User: How does an antibody grip a site where greasy leucines, prolines and a phenylalanine lie among arginines and glutamates? The target is a Streptomyces DksA C4-type domain-containing protein.

Target: MSDLSRSERIRLNEGLRDWLAYQLRQTERTLDELKREEEEDRRRREVARIEMSWKLQPARVEGAQPMLHRGNCGLYRTQLGYLDKEHVVIALEEFPELVMCEVCAPWGSLGIPRPPGQPGE

Starting Fv: VH: EVQLVESGGGLVQPGGSLRLSCAASGFTIYDYMMHWVRQAPGKGLEWVASIDLEEDDTYYADSVKGRFTISADTSKNTAYLQMNSLRAEDTAVYYCARDFNDEGYTDSIAFEYWGQGTLVTVSS VL: DIQMTQSPSSLSASVGDRVTITCRASQDIIKDLAWYQQKPGKAPKLLIYSTSRLQSGVPSRFSGSRSGTDFTLTISSLQPEDFATYYCQQVNILTGRFTFGQGTKVEIK

Co-folded model of the target and the binder:
Amino acid sequence: MSDLSRSERIRLNEGLRDWLAYQLRQTERTLDELKREEEEDRRRREVARIEMSWKLQPARVEGAQPMLHRGNCGLYRTQLGYLDKEHVVIALEEFPELVMCEVCAPWGSLGIPRPPGQPGE
Amino acid sequence: EVQLVESGGGLVQPGGSLRLSCAASGFTIYDYMMHWVRQAPGKGLEWVASIDLEEDDTYYADSVKGRFTISADTSKNTAYLQMNSLRAEDTAVYYCARDFNDEGYTDSIAFEYWGQGTLVTVSS
Amino acid sequence: DIQMTQSPSSLSASVGDRVTITCRASQDIIKDLAWYQQKPGKAPKLLIYSTSRLQSGVPSRFSGSRSGTDFTLTISSLQPEDFATYYCQQVNILTGRFTFGQGTKVEIK
């Protein structure tokens, strides 16, 4: 039992190496699949988060007013982050100059009436 | 590797002009807001200007509005600050900075990467 | 515009001390606040974003919190490498304008 020749030990270790290589390949395939699934879930959560959010377009010129959009509005891509409903309510209460995008109609998703007459853009 | 390298600083007389450059590597400036922040010797940080290339929007501190112009050239991946009608109080180290991550979905409005700065001295 | 009043302007503390720095906004800010560390001769470094979230690589002894218009940076156990000046920063998302606090210099006794 303990008197294996050098050649026998070589063959046994070559077989062990082949088995370990197979297990490594299977583990790598599993890791790749799990990482792919994790990235898909992350992307899906982010899209869902944006769909449940709002964004503010700052007033950049004299006489312009800041504008509220839905998070997924294609007319303004945010660089200043997204707001949840709580923050939108604060913004509407504290900043009466805030106007709403007529295209994405954020009042609909907020569950509030369309704001009364807005200045022309 | 994200890197921002400012250049164009130097000594200039009051009323003069200077153009700063911020060469970016490791990311595409079109996808981010780019910022200029200055620091007078021994003083705190003061935001100067920002540009959002995707929306074609520019923003300025009141102290520089009408005198400074932020711009960018996406083909060179470089942001610029044109400084006109310079005053002694414009003397500072000028930093270029990039906002937090480019996913377009960040909750945070923060300056994640900074250059090492370029010194502008306005002196008669 | 929104003013950020940072306090104290400077402090001296010993290694191991709990250090607290406060920024107060002159009016309610809709978005959250960031904190930066700046060592002499270096560019600022982002520590905390979104009021309380640690930037990658920042030690857990740093923490941030908010109560109304008061924002707080806490260092639970000051280390020798924490000698620096600290700044808060906000953006007015209605105007796109950014404001820093005046800074707090932390000196080691």

Expert: It has to cover the nonpolar groups while leaving the charges water or a partner. All structures and outcomes here are computed predictions, not measurements. Binder residues are marked HC (heavy chain) or LC (light chain), and unmarked residues are the target's. Numbering runs sequentially along each chain, without an antibody scheme.

User: In the model, does HC Asp102Pro tighten or loosen the complex?

Expert: Neither; predicted binding is about the same, so the start remains the running best. Neither residue at this CDR-H3 position keeps a steady hold on the target, although some polar contacts shift elsewhere.

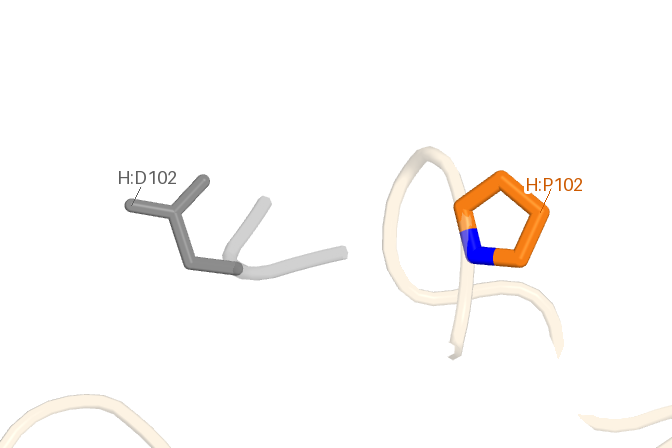
HC Asp102Pro is overlaid with the old side chain gray and the new orange; target residues, otherwise blue, are too distant to appear. These views use one predicted model apiece and draw its polar contacts as dashes; the discussion ignores those that don't recur across predictions.

User: True or false: LC Gly96Asn would favor binding.

Expert: False; it is predicted to disfavor binding and is dropped. The CDR-L3 glycine grazes Pro58 and Leu80, and the mutant cannot be placed reliably. A polar amide may fit poorly beside those nonpolar residues.

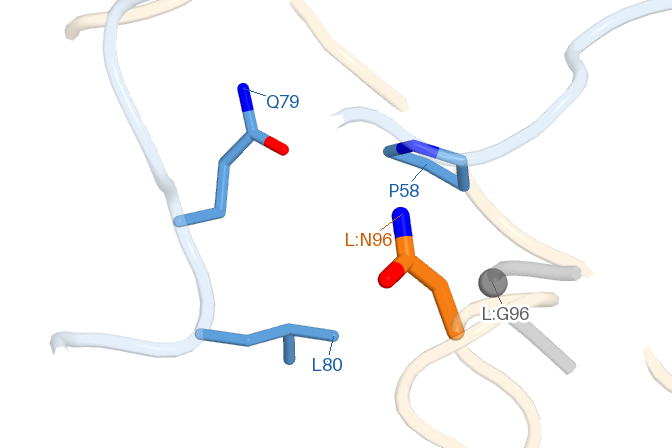
LC Gly96Asn is shown with target Pro58, Gln79 and Leu80.

User: What does HC Asp52Leu do to the strength of the complex?

Expert: It weakens the modelled complex, so aspartate stays. This CDR-H2 residue rests against Gln79, whose amide may prefer a short polar neighbor. The mutant's pose is too uncertain to confirm that.

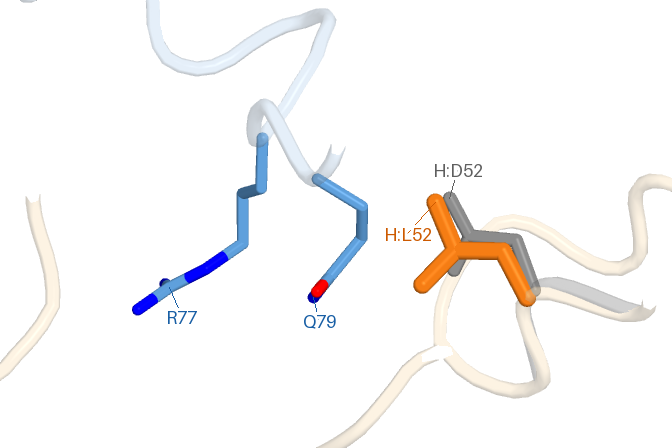
HC Asp52Leu is laid onto the earlier pose beside target Arg77 and Gln79.

User: Is the HC Asp99Leu mutant a better binder than the running best?

Expert: Yes, it is predicted to be better and becomes the running best. Both side chains, at the base of CDR-H3, only brush Gln79, but the backbones of HC Asp31 and HC Met33 now hydrogen-bond to that glutamine. HC Glu55 also gains a salt bridge to Arg60, while HC Asp56 loses its bond there. Removing a charge may help the neighboring loops settle.

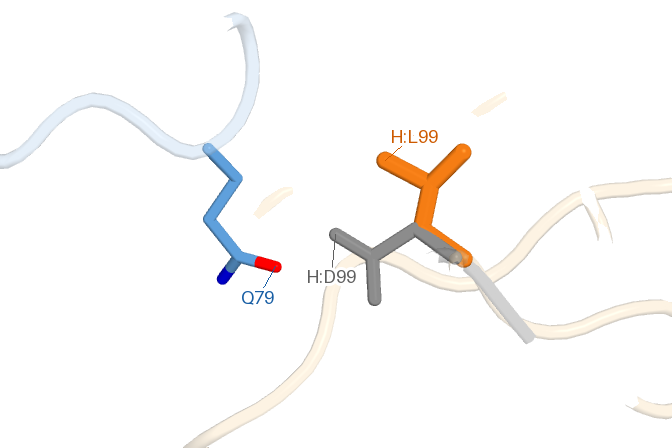
HC Asp99Leu is shown with target Gln79.

User: Together, do HC Tyr32Gly, HC Asp52Glu, HC Thr106Ser and LC Lys31Arg tighten or loosen the complex?

Expert: They loosen the predicted complex, and none is kept. In CDR-L1, LC Arg31 bonds to the backbone of Leu80, where lysine bonded to that of Tyr82 and lay against Leu83. HC Glu52 meets Gln79, HC Ser106 meets Tyr82, and HC Gly32 stays marginal. HC Met33 loses its bond to Gln79, and some light-chain packing disappears. No single replacement can be blamed.

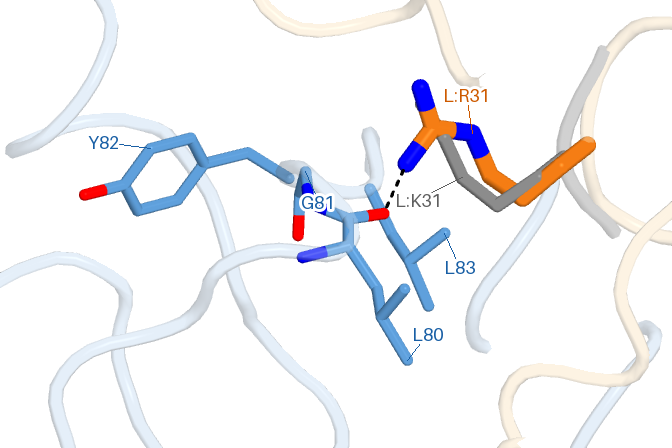
LC Lys31Arg is shown with target Leu80, Gly81, Tyr82 and Leu83.

User: True or false: combining HC Thr58Ala, HC Thr106Ile, LC Leu94Asn and LC Phe98Leu would favor binding.

Expert: False; predicted binding is far worse, and the set is discarded. Beforehand, LC Leu94 nestles against Leu56, Pro66 and Phe95, LC Phe98 lies on Leu80, and the threonines make little or no contact. The mutant has no dependable pose. Asparagine in a hydrophobic patch is a plausible cause, though it is not isolated.

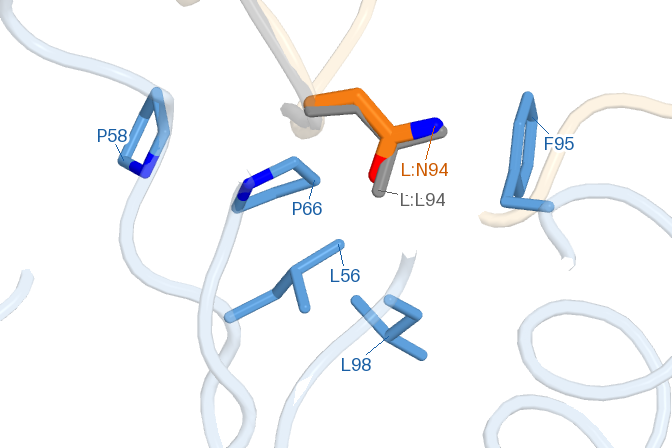
LC Leu94Asn is shown with target Leu56, Pro58, Pro66, Phe95 and Leu98.

User: What does LC Leu94Phe do to the strength of the complex?

Expert: It strengthens the modelled complex and is carried forward. This CDR-L3 residue keeps leucine's packing partners and its backbone hydrogen bond with Ala59, and now reaches Ala91. The larger ring probably fills the patch better, even though other light-chain contacts with Leu80 and Phe95 lapse.

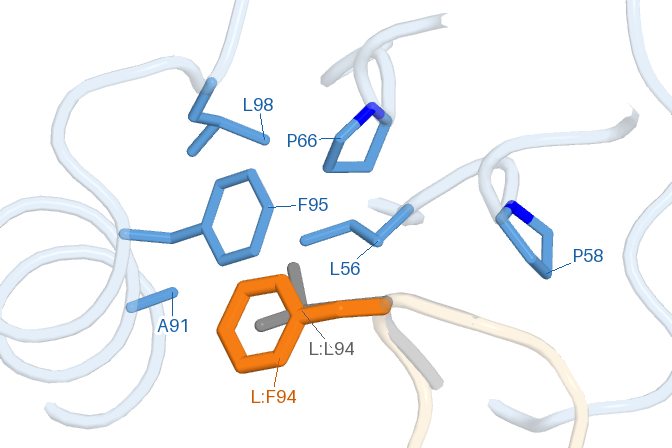
LC Leu94Phe is shown with target Leu56, Pro66, Ala91, Phe95 and their neighbors.

User: Does the LC Lys31Ser mutant bind better than the running best?

Expert: No, it is predicted to be poorer, so lysine stays. By now the lysine only skims His87, and serine makes no lasting contact. Elsewhere, HC Tyr30 loses a backbone bond to Arg77 and HC Glu103 its salt bridge with Arg42, so the effect may be indirect.

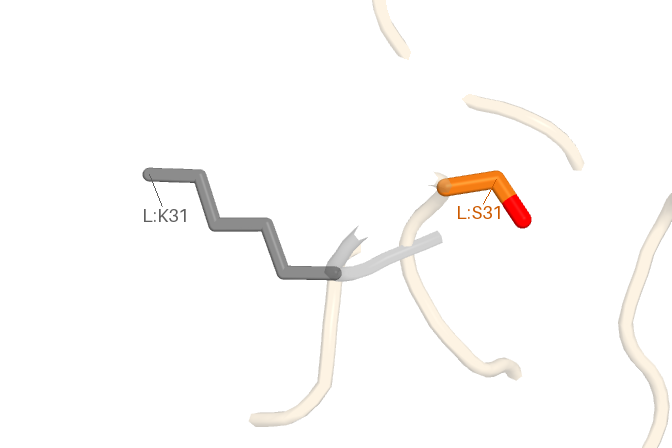
LC Lys31Ser is overlaid on the new pose, with no target residue near enough to draw.

User: Does LC Ile30Ala tighten or loosen the complex?

Expert: It loosens the computed complex greatly and is rejected. Both CDR-L1 side chains lie against His87. The same heavy-chain links to Arg77 and Arg42 vanish, while CDR-H3 gains backbone bonds with Tyr82. These contacts do not explain so large a drop; isoleucine's bulk may support its loop.

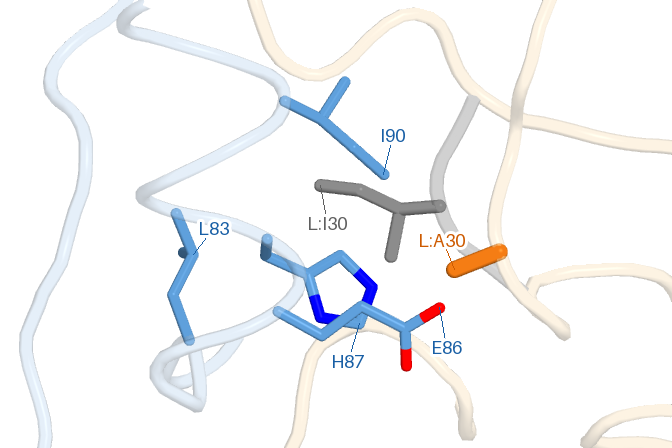
LC Ile30Ala is shown with target Leu83, Glu86, His87 and Ile90.

User: True or false: HC Glu54Arg, HC Asp107Pro, HC Ile109Pro and LC Ile93Leu together would favor binding.

Expert: True, by prediction, and this mutant becomes the running best. LC Leu93 spans Leu56, Leu80 and Leu83, where isoleucine reached only Leu83. HC Pro107 trades a salt bridge with Arg49 for packing against Gln79 and Tyr82, and HC Pro109 stays on Leu80. HC Arg54 still touches Arg77, but a salt bridge gives way to like charges. Elsewhere, HC Asp102 pairs with Arg42 and LC Phe98 returns to Leu80. Better packing may outweigh the lost charge pairs, but the credit belongs to the set.

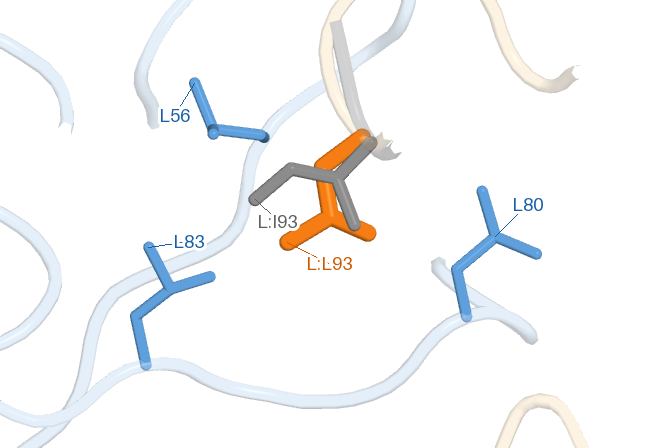
LC Ile93Leu is shown with target Leu56, Leu80 and Leu83.

User: What does HC Tyr105Leu do to the strength of the complex?

Expert: Nothing notable in the prediction, so tyrosine stays. Leucine keeps this CDR-H3 contact with Arg43 and adds Glu46, while LC Leu93 leaves Leu83. The aromatic ring seems dispensable.

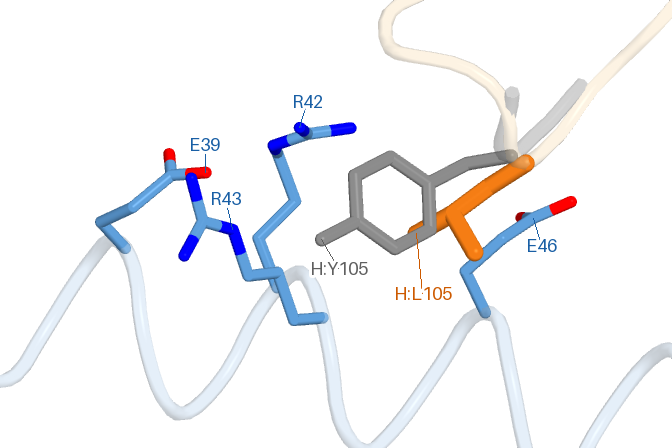
HC Tyr105Leu is shown with target Glu39, Arg42, Arg43 and Glu46.

User: Is the mutant with HC Arg54Ile, HC Pro107Gly, LC Arg53Thr and LC Phe98Trp a better binder than the running best?

Expert: No, they are predicted to be on par, and the set is not adopted. HC Ile54 touches Arg77 without the repulsion, but HC Gly107 gives up Gln79 and Tyr82. LC Trp98 still covers Leu80, and LC Thr53, like the arginine, has no steady partner. Gains and losses may cancel.

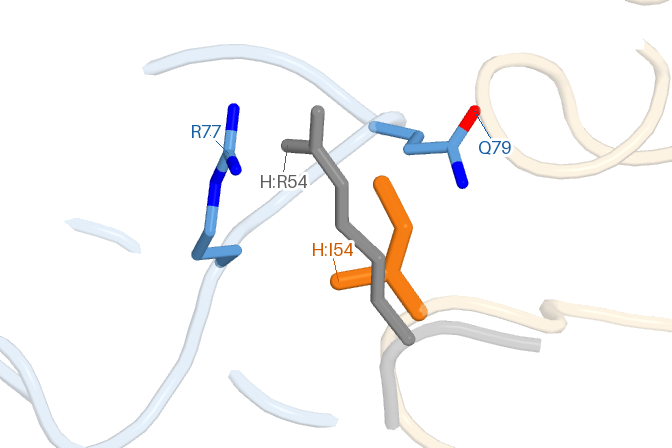
HC Arg54Ile is shown with target Arg77 and Gln79.

User: Does HC Tyr32Ser tighten or loosen the complex?

Expert: Neither; modelled binding is similar, and the running best stands. Either CDR-H1 residue only grazes Gln79, which suggests that the ring contributes little.

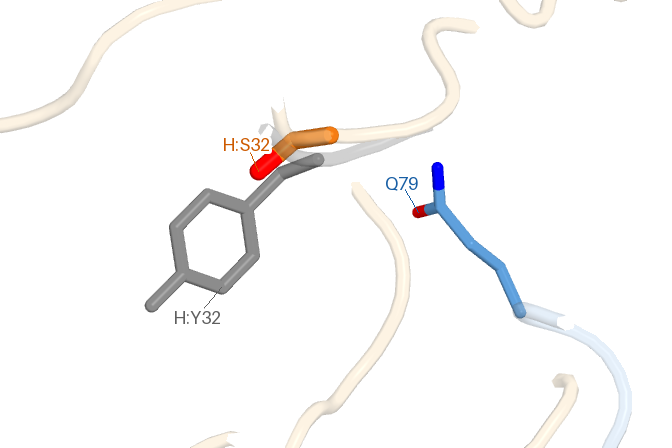
HC Tyr32Ser is shown with target Gln79.

User: True or false: LC Gly96Ala would favor binding.

Expert: False; predicted binding is essentially unaffected, and glycine stays. Alanine turns a glancing contact with Pro58 into packing. There seems to be room for a methyl group where the larger, polar asparagine fared worse.

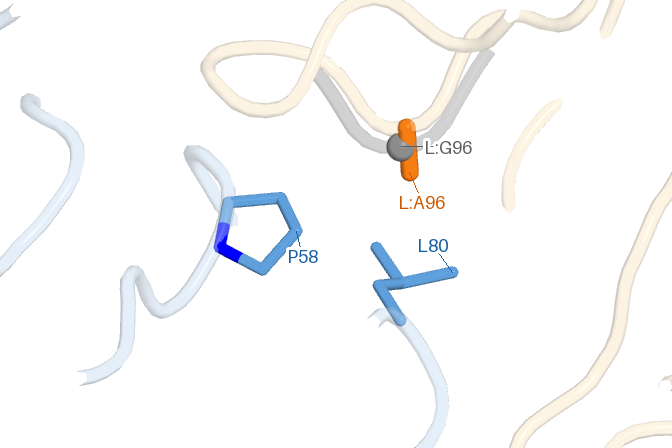
LC Gly96Ala is shown with target Pro58 and Leu80.

User: What does HC Asp56Trp do to the strength of the complex?

Expert: Nothing notable is predicted, so it is left out. The CDR-H2 aspartate hardly reaches Arg60, and tryptophan finds no stable contact for its extra surface.

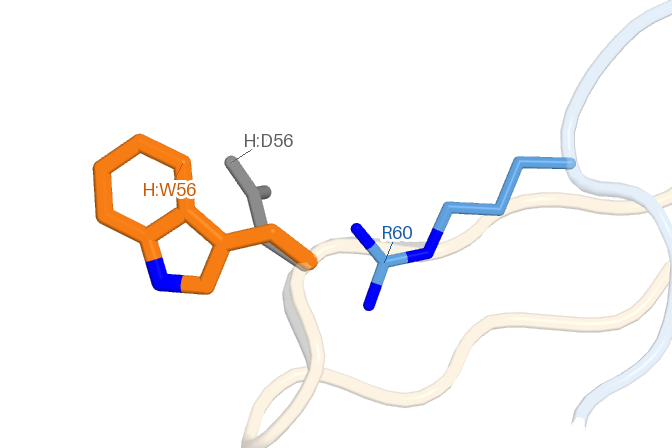
HC Asp56Trp is shown with target Arg60.

User: Which design is best overall?

Expert: The one carrying HC Glu54Arg, HC Asp99Leu, HC Asp107Pro, HC Ile109Pro, LC Ile93Leu and LC Leu94Phe. It is predicted to bind far better than the start, with moderate confidence in its interface.

Final Fv: VH: EVQLVESGGGLVQPGGSLRLSCAASGFTIYDYMMHWVRQAPGKGLEWVASIDLREDDTYYADSVKGRFTISADTSKNTAYLQMNSLRAEDTAVYYCARLFNDEGYTPSPAFEYWGQGTLVTVSS VL: DIQMTQSPSSLSASVGDRVTITCRASQDIIKDLAWYQQKPGKAPKLLIYSTSRLQSGVPSRFSGSRSGTDFTLTISSLQPEDFATYYCQQVNLFTGRFTFGQGTKVEIK

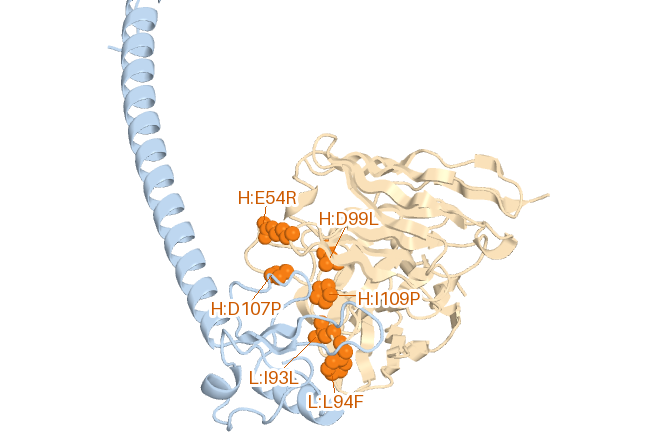
The final complex has the target pale blue, the binder pale orange and the replaced side chains as orange spheres.

User: What does this target want from a binder?

Expert: The predictions favor a hydrophobic center. LC Phe94 supplies a large ring against Leu56, Pro66, Ala91, Phe95 and Leu98, while nonpolar LC Leu93, LC Phe98 and HC Pro109 surround Leu80. Near Gln79, they favor uncharged HC Leu99 and short, polar HC Asp52, with a backbone bond from HC Met33. Acidic HC Asp57 and HC Asp102 pair with Arg60 and Arg42, although the latter pair seems dispensable.

The predictions argue against shrinking LC Ile30 or LC Lys31, putting leucine at HC position 52, or putting asparagine at LC position 96 and, less certainly, LC position 94. They show no clear reward for aromatic bulk at HC positions 32, 56 or 105.